The target was a GHMP kinase C-terminal domain-containing protein from Actinomycetota.

Target sequence: MEPLEQRPLDITLVVPPLVVSTPAVYRAWDELGGPRAHGPNDLEPAALLVQPLLARWRDRITEATGVAPTLAGSGAAWFLVGHHSLAAALPEATVVQTRTDRQQHAAGGR

Starting minibinder sequence: SNYLSELILRIFLSLLDDTVKTGSKKALKAFIAIFGNGIYGKKAKITYEEAREKYKNEKDPEKKKIAKERKDFLKEYLLKNYGEKVKN

This is the structural model for those sequences.
């Protein structure tokens, strides 16, 4: 089976109406002991300490889609692989559907 | 692992393309929300330098126009958000 990470991916981004301080997330991450192998984004526990409302948005997205989203960087955005119809379920958020480019292999490597 | 770093970079490029090519205000808002902090400025600078090289080396007029638009958007983004001046 070919790795799916090598193909263009449909991505749904959810941007809640929240402010997340990136410096505060990194300070919290350091206080939590730095890197841990807990899911796709090690910054999530730190981000949730800084902005607890991120967890409510994560749970709403999970309920609407059946799939747990991934935190984008330090926040405030969440993302899912695939195109999910979330705009009606999450009217307070900006929901963006996009598609990644697979040119890394076709355009001459790294 | 490098998978998340690679995926975030791919999302960066896809939002950049959506913003530049379609004028999507939603893509711009998402781009700013995820990449508008200082930690991603270094990635944007590296991406600008790669876009500049692609523009310089691209021979297909249509692809060269697209490469120029990506390069120019990143140049303006770096200046406006980080005060970073870069080569033309």
């Amino acid at each position: 089976m070919e790795p799916l990470e090598q193909r263009p991916l449909d991505i749904t981004l959810v941007v809640p109406p929240l402010v997340v301080s990136t410096p505060a997330v990194y300070r919290a991450w350091d206080e939590l002991g730095g890197p841990r192998a807990h899911g796709p984004n090690d910054l999530e526990p730190a981000a949730l300490l800084v902005q607890p409302l991120l967890a409510r948005w994560r749970d709403r997205i999970t309920e609407a889609t059946g799939v747990a989203p991934t935190l984008a960087g330090s926040g405030a955005a969440w993302f899912l692989v695939g195109h999910h119809s979330l705009a009606a379920a999450l009217p307070e958020a900006t929901v963006v559907q996009t598609r990644t480019d697979r040119q890394q292999h076709a355009a001459g490597g790294r | 692992s490098n998978y998340l770093s690679e995926l975030i970079l791919r999302i960066f490029l896809s939002l950049l393309d959506d913003t530049v090519k379609t004028g999507s205000k939603k893509a711009l808002k998402a781009f700013i929300a995820i990449f508008g902090n200082g930690i991603y400025g270094k990635k944007a600078k590296i991406t600008y330098e790669e876009a500049r090289e692609k523009y310089k080396n691209e021979k297909d007029p249509e692809k060269k126009k697209i490469a120029k638009e990506r390069k120019d958007f990143l140049k303006e983004y770096l200046l406006k958000n980080y005060g970073e001046k870069v080569k033309n």

Every structure and binding outcome described here was computed rather than measured.

## Round 1: K26L

The first mutation put leucine in place of K26, on the binder's second helix, where the lysine lay against target T94. The predicted effect on binding was negative, and the starting design remained the running best. The variant could not be placed reliably on the target. Lysine's long, flexible chain and charged tip may have suited this spot better than a branched hydrocarbon.

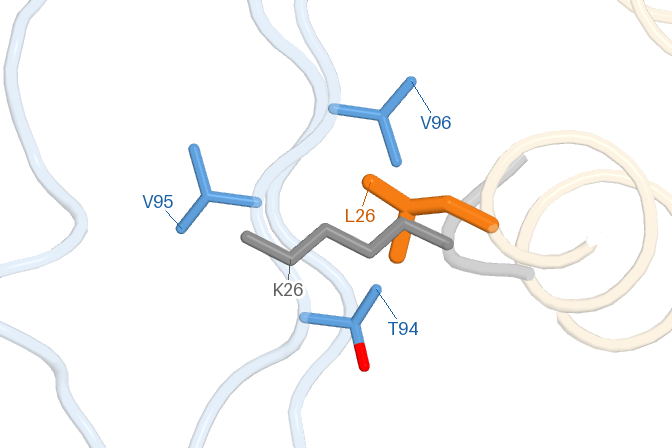
K26L beside target T94, V95 and V96, with the old side chain in gray, the new one in orange and target residues in blue. Each close-up shows one of several predicted models, with close polar atoms joined by dashes; only those that persist from model to model count as bonds in the text.

## Round 2: D18P

Binder D18, in the first helix, hydrogen-bonded to target T98. With proline there, binding was predicted to suffer, and the aspartate stayed. No dependable binding geometry emerged. Proline cannot make that side-chain hydrogen bond and lacks the backbone NH a helix relies on, so either loss could have mattered.

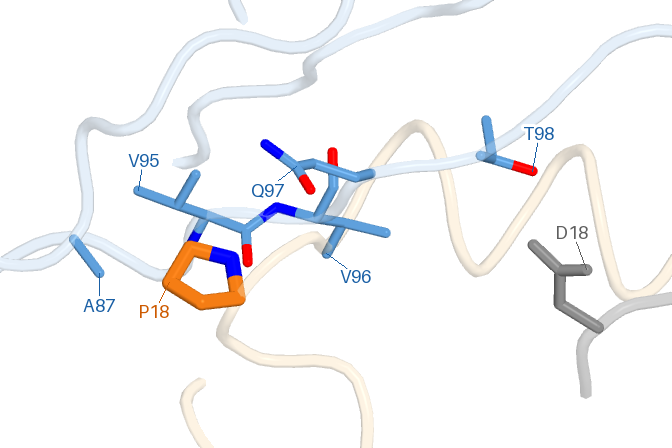
D18P laid onto the earlier design's pose, with target A87 and V95 through T98.

## Round 3: L7Q

L7, on the binder's first helix, rested against target F79 and was changed to glutamine. By the model's reckoning, this was a weaker binder than the running best, and it was dropped. Its position on the target was uncertain, but a polar amide was probably a poor partner for the phenyl ring.

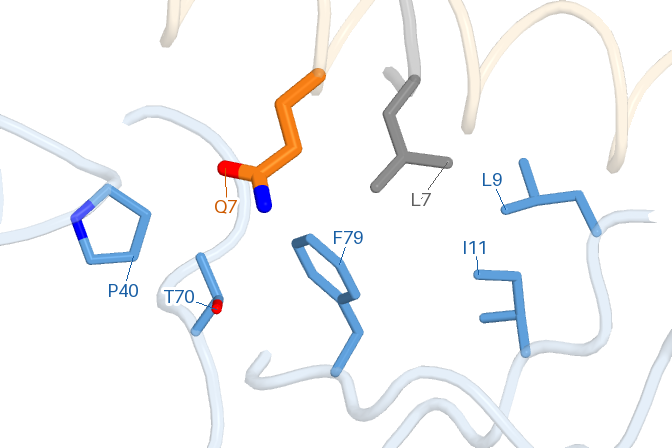
L7Q among target L9, I11, P40, T70 and F79.

## Round 4: I8L

Next door, binder I8 touched target A72 and was swapped for its isomer, leucine. The computed outlook for binding was positive, and I8L entered the running best. Leucine kept the A72 contact, while salt bridges appeared elsewhere, from binder R10 to target D101 and from binder D18 to target R102. Moving the side-chain branch away from the backbone may have let the whole helix settle more favorably.

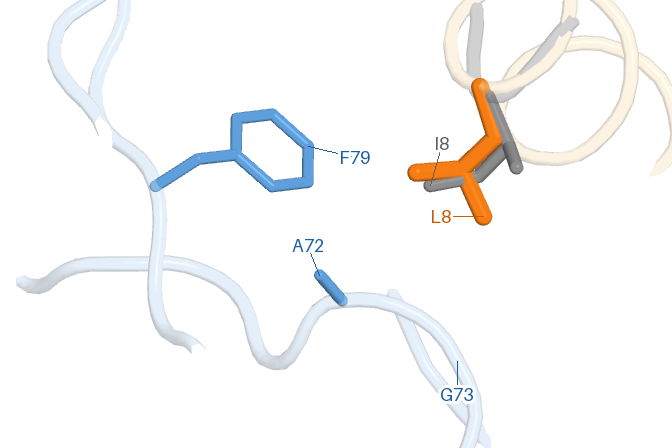
I8L with target A72, G73 and F79.

## Round 5: S14A

Binder S14, in the first helix, hydrogen-bonded to target T98 and the backbone of R99, while its own backbone bonded to target R102. Trimming it to alanine was predicted to improve binding, and the mutation was carried forward. Only the backbone bond to R102 remained. The hydroxyl's bonds may not have repaid the cost of shedding water, and alanine offered a similarly small side chain with a stronger preference for helices.

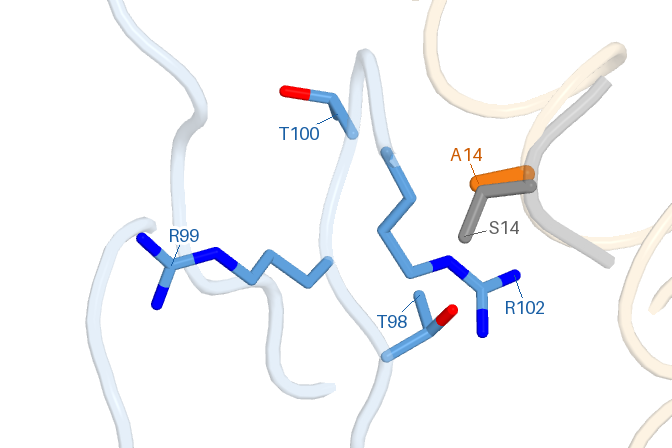
S14A with target T98, R99, T100 and R102.

## Round 6: I11A and K26Y

Alanine replaced binder I11, which nestled against target I11, L13 and F79, and tyrosine replaced binder K26, next to target T94. The model made this a far weaker binder than the running best, and neither mutation was kept. It found no convincing way to seat the variant. Removing most of a side chain from a hydrophobic cluster was a plausible cause, but neither mutation was tried alone.

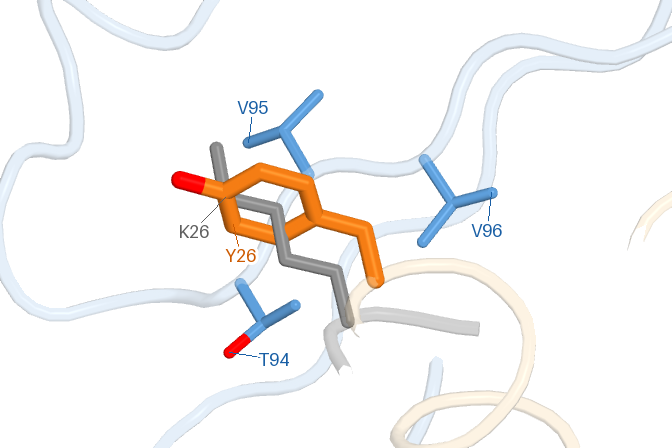
K26Y with target T94, V95 and V96.

## Round 7: N37H

N37, in a binder loop, both touched and hydrogen-bonded to target T22, and was changed to histidine. The predicted effect on binding was about neutral, so the running best kept its asparagine. Histidine still lay against T22 but made no hydrogen bond, suggesting that the bond was worth little or that the ring's packing made up for it.

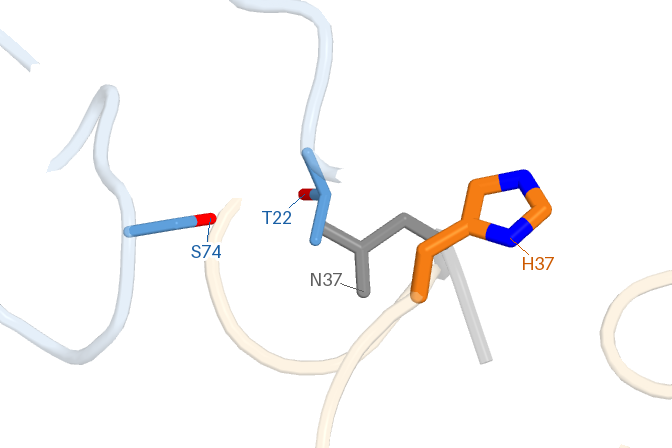
N37H near target T22 and S74.

## Round 8: A30W

A30, on the binder's second helix, only grazed target V15 and V96. With tryptophan in its place, binding was expected to be severely compromised, and the variant was set aside. The complex had no well-defined arrangement. A light contact need not mean spare room, and the indole probably did not fit between the helix and the target's strands.

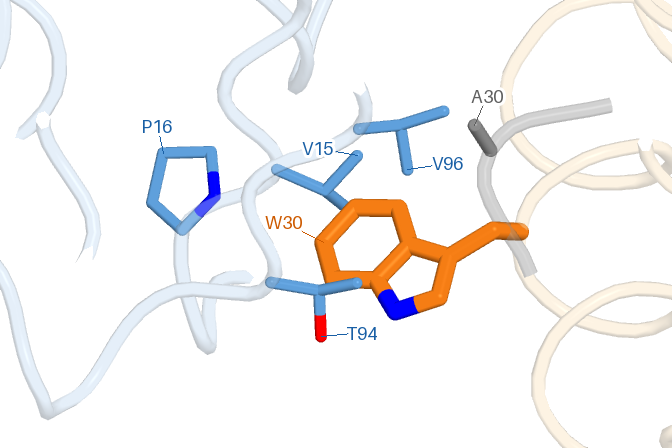
A30W laid onto the earlier design's pose, with target V15, P16, T94 and V96.

## Round 9: A30L

The same binder alanine, just within reach of target V15 and V96, was next changed to leucine. This variant was modelled as a much weaker binder than the running best, so A30 stayed. Again the binder could not be positioned with any certainty. Leucine is chemically well matched to valines, which pointed to size as the likely problem in both rounds.

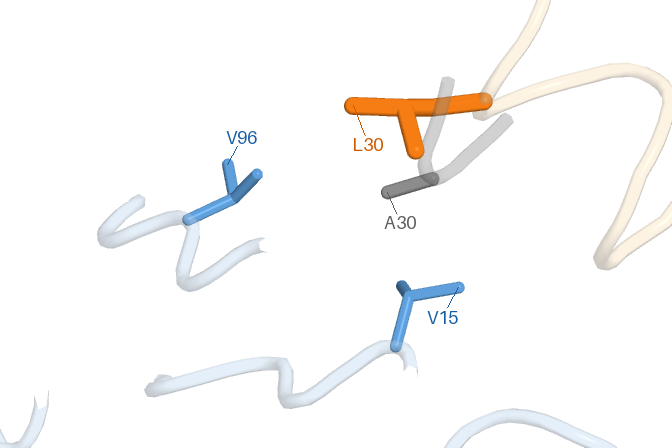
A30L with target V15 and V96.

## Round 10: D17S

Binder D17, on the first helix, made only glancing contact with target R102 and became serine. The computed binding outlook was strongly negative, and the mutation was discarded. Serine found no lasting partner. Binder R10 lost its salt bridge to target D101, and target R102 lost both its hydrogen bond to binder A14 and its salt bridge to binder D18. The charge on D17 may have helped hold that target loop in place.

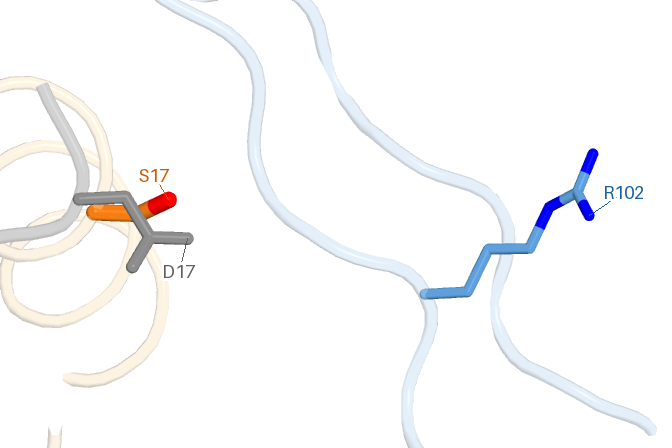
D17S with target R102.

## Round 11: R10M

From the first helix, binder R10 lay against target Q6, L9, T100 and D101, hydrogen-bonded to T100 and the R7 backbone, and formed a salt bridge with D101. Substituting methionine was predicted to weaken binding, so arginine was retained. Methionine touched target T100, R102 and H105 without polar bonds, and the links from binder A14 and D18 to R102 also went. The guanidinium group had probably helped organize these target loops.

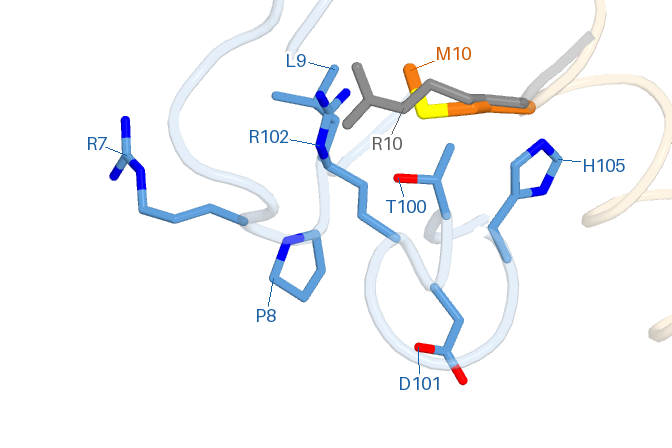
R10M among target R7, P8, L9, T100, D101, R102 and H105.

## Round 12: A14W

Binder A14, whose backbone hydrogen-bonded to target R102, was enlarged to tryptophan. By the model's estimate, the variant bound far more weakly than the running best, and it went no further. No trustworthy placement was found. Taken with the preference for alanine over serine, this suggested that the helix approached the target too closely here to accept a large ring.

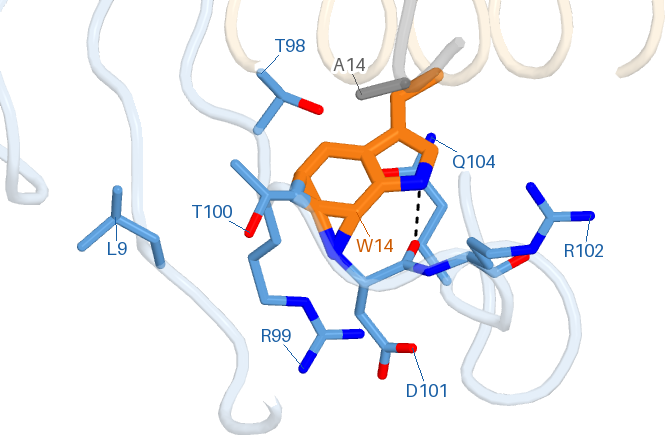
A14W with target L9, T98 through R102, and Q104.

## Round 13: D17A

Binder D17, at the fringe of target R102, was changed this time to alanine. The predicted effect on binding was sharply negative, and D17 stayed. The complex was too uncertain for contacts to be read. Since even helix-friendly alanine could not stand in, the carboxylate was probably what mattered, perhaps through an attraction to R102 that needed little direct contact.

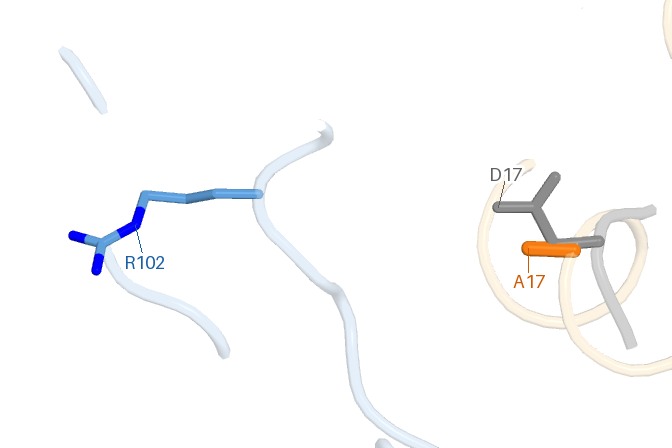
D17A with target R102.

## Round 14: K26T

Binder K26 still leaned on target T94. With threonine there, binding was expected to decline, and the running best was unchanged. Threonine kept the T94 contact, binder R10 gained a hydrogen bond to the backbone of target E5, and binder K54 reached target G108, but binder A14 lost its bond to target R102. The binder may have shifted unfavorably without lysine's length or charge.

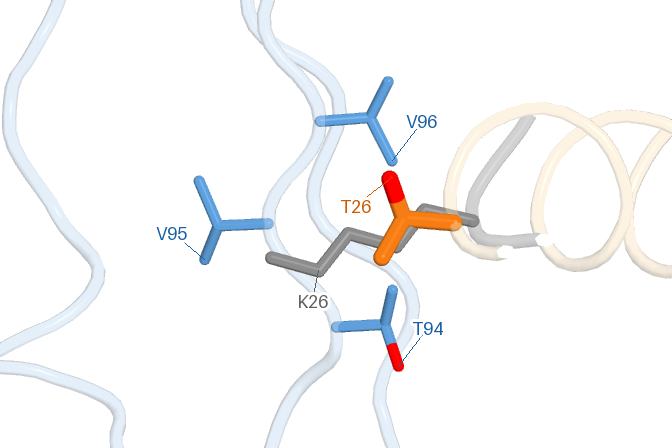
K26T with target T94, V95 and V96.

## Round 15: T47V and Y48H

On the binder's third helix, T47 became valine and Y48 became histidine; neither had been in consistent contact with the target. The model rated this a far stronger binder than the running best, and both mutations were carried forward. The new residues also stayed off the target, and the only contact change was that binder R10 left target Q6. The contacts did not explain the gain. An effect on the binder's own fold was possible, though neither mutation could be credited alone.

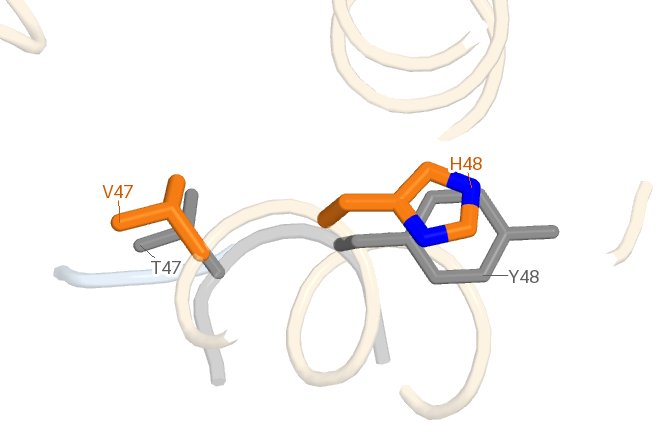
T47V and Y48H, with no target residue close enough to be drawn.

## Round 16: L8E

Binder L8, which sat against target A72, was replaced by glutamate. The computed outlook for binding was very poor, and leucine was kept. Glutamate traded the A72 packing for a hydrogen bond to the backbone of target G73. That bond probably could not pay for partly burying a charge where isoleucine and leucine had both been accommodated.

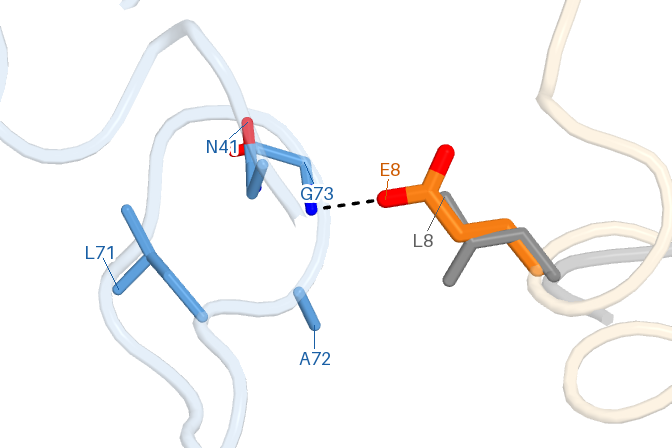
L8E with target N41, L71, A72 and G73.

## Round 17: L9G

Binder L9, on the first helix, had no persistent contact with the target. Reducing it to glycine was predicted to strengthen binding, and L9G joined the running best. Glycine made no regular contact either, so the interface offered no explanation. Because glycine usually destabilizes helices, this gain may have been particular to this design.

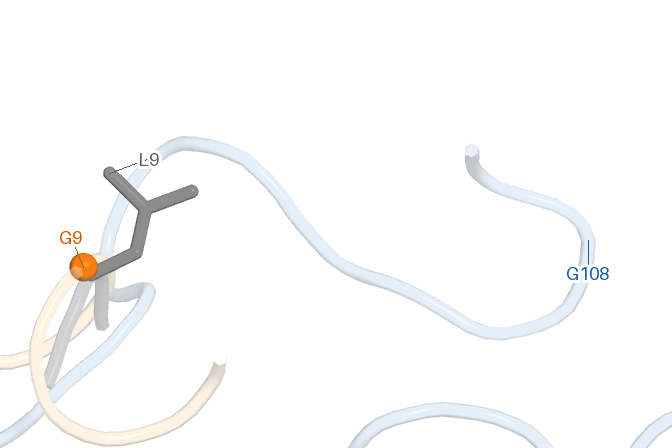
L9G with target G108.

## Round 18: I39W and R70H

Tryptophan replaced I39, which met target Y26 from the binder's third helix, and histidine replaced R70, which brushed target Q103 from the fourth. The variant was computed to bind much more weakly than the running best, and both mutations were dropped. W39 lay against target G73 instead of Y26, and H70 had no stable partner. Binder A33 picked up target V15, while binder R10 and I66 lost their packing against target D101 and Q103, respectively. Either the added bulk or the lost charge could have shifted the interface.

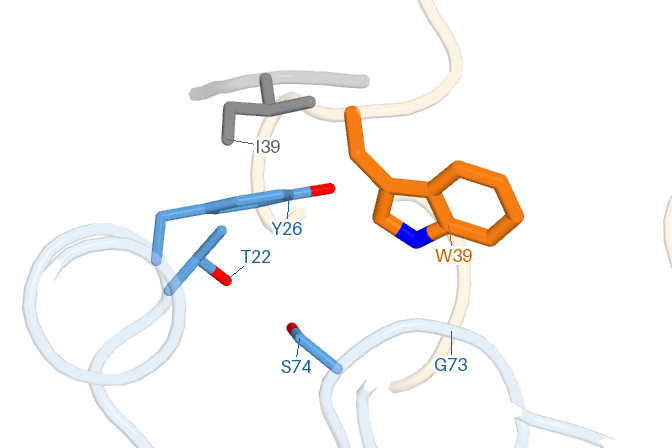
I39W with target T22, Y26, G73 and S74.

## The final design

The best design overall came from round 17 and carried I8L, L9G, S14A, T47V and Y48H. It was predicted to bind far better than the starting design, and its interface was modelled with confidence.

Final sequence: SNYLSELLGRIFLALLDDTVKTGSKKALKAFIAIFGNGIYGKKAKIVHEEAREKYKNEKDPEKKKIAKERKDFLKEYLLKNYGEKVKN

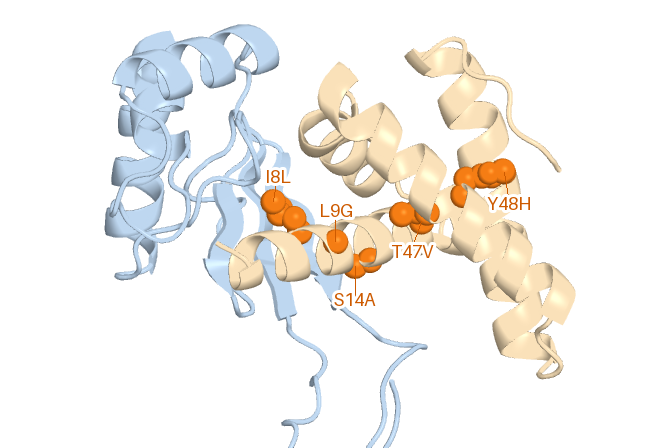
The whole final complex, with the target in pale blue, the binder in pale orange and the side chains that differ from the start as orange spheres.

## What this target wants

The predictions favored a hydrophobic face on the binder's first helix, with L4, L7, I11 and L15 covering the strand surface around target I11, L13 and F79, and leucine at position 8 against target A72. Beside that face they favored charged residues: binder R10 for target T100 and D101, binder D18 for target T98 and R102, and binder D17 near R102.

Binder positions 14 and 30 did best as alanine, and position 26 as lysine, which joined binder K29 at target T94. Binder I34 on target A72 and A77, N37 on target T22, I39 on target Y26 and I66 on target Q103 completed the interface, with histidine tolerated at 37. Away from the target, the predictions also favored binder G9 and the pair V47 and H48, for reasons the contacts left open.

The changes to avoid in the binder, by these predictions, were polar or charged side chains at 7 and 8, bulk at 14 and 30, proline at 18, and loss of the charged residues at 10, 17 and 26.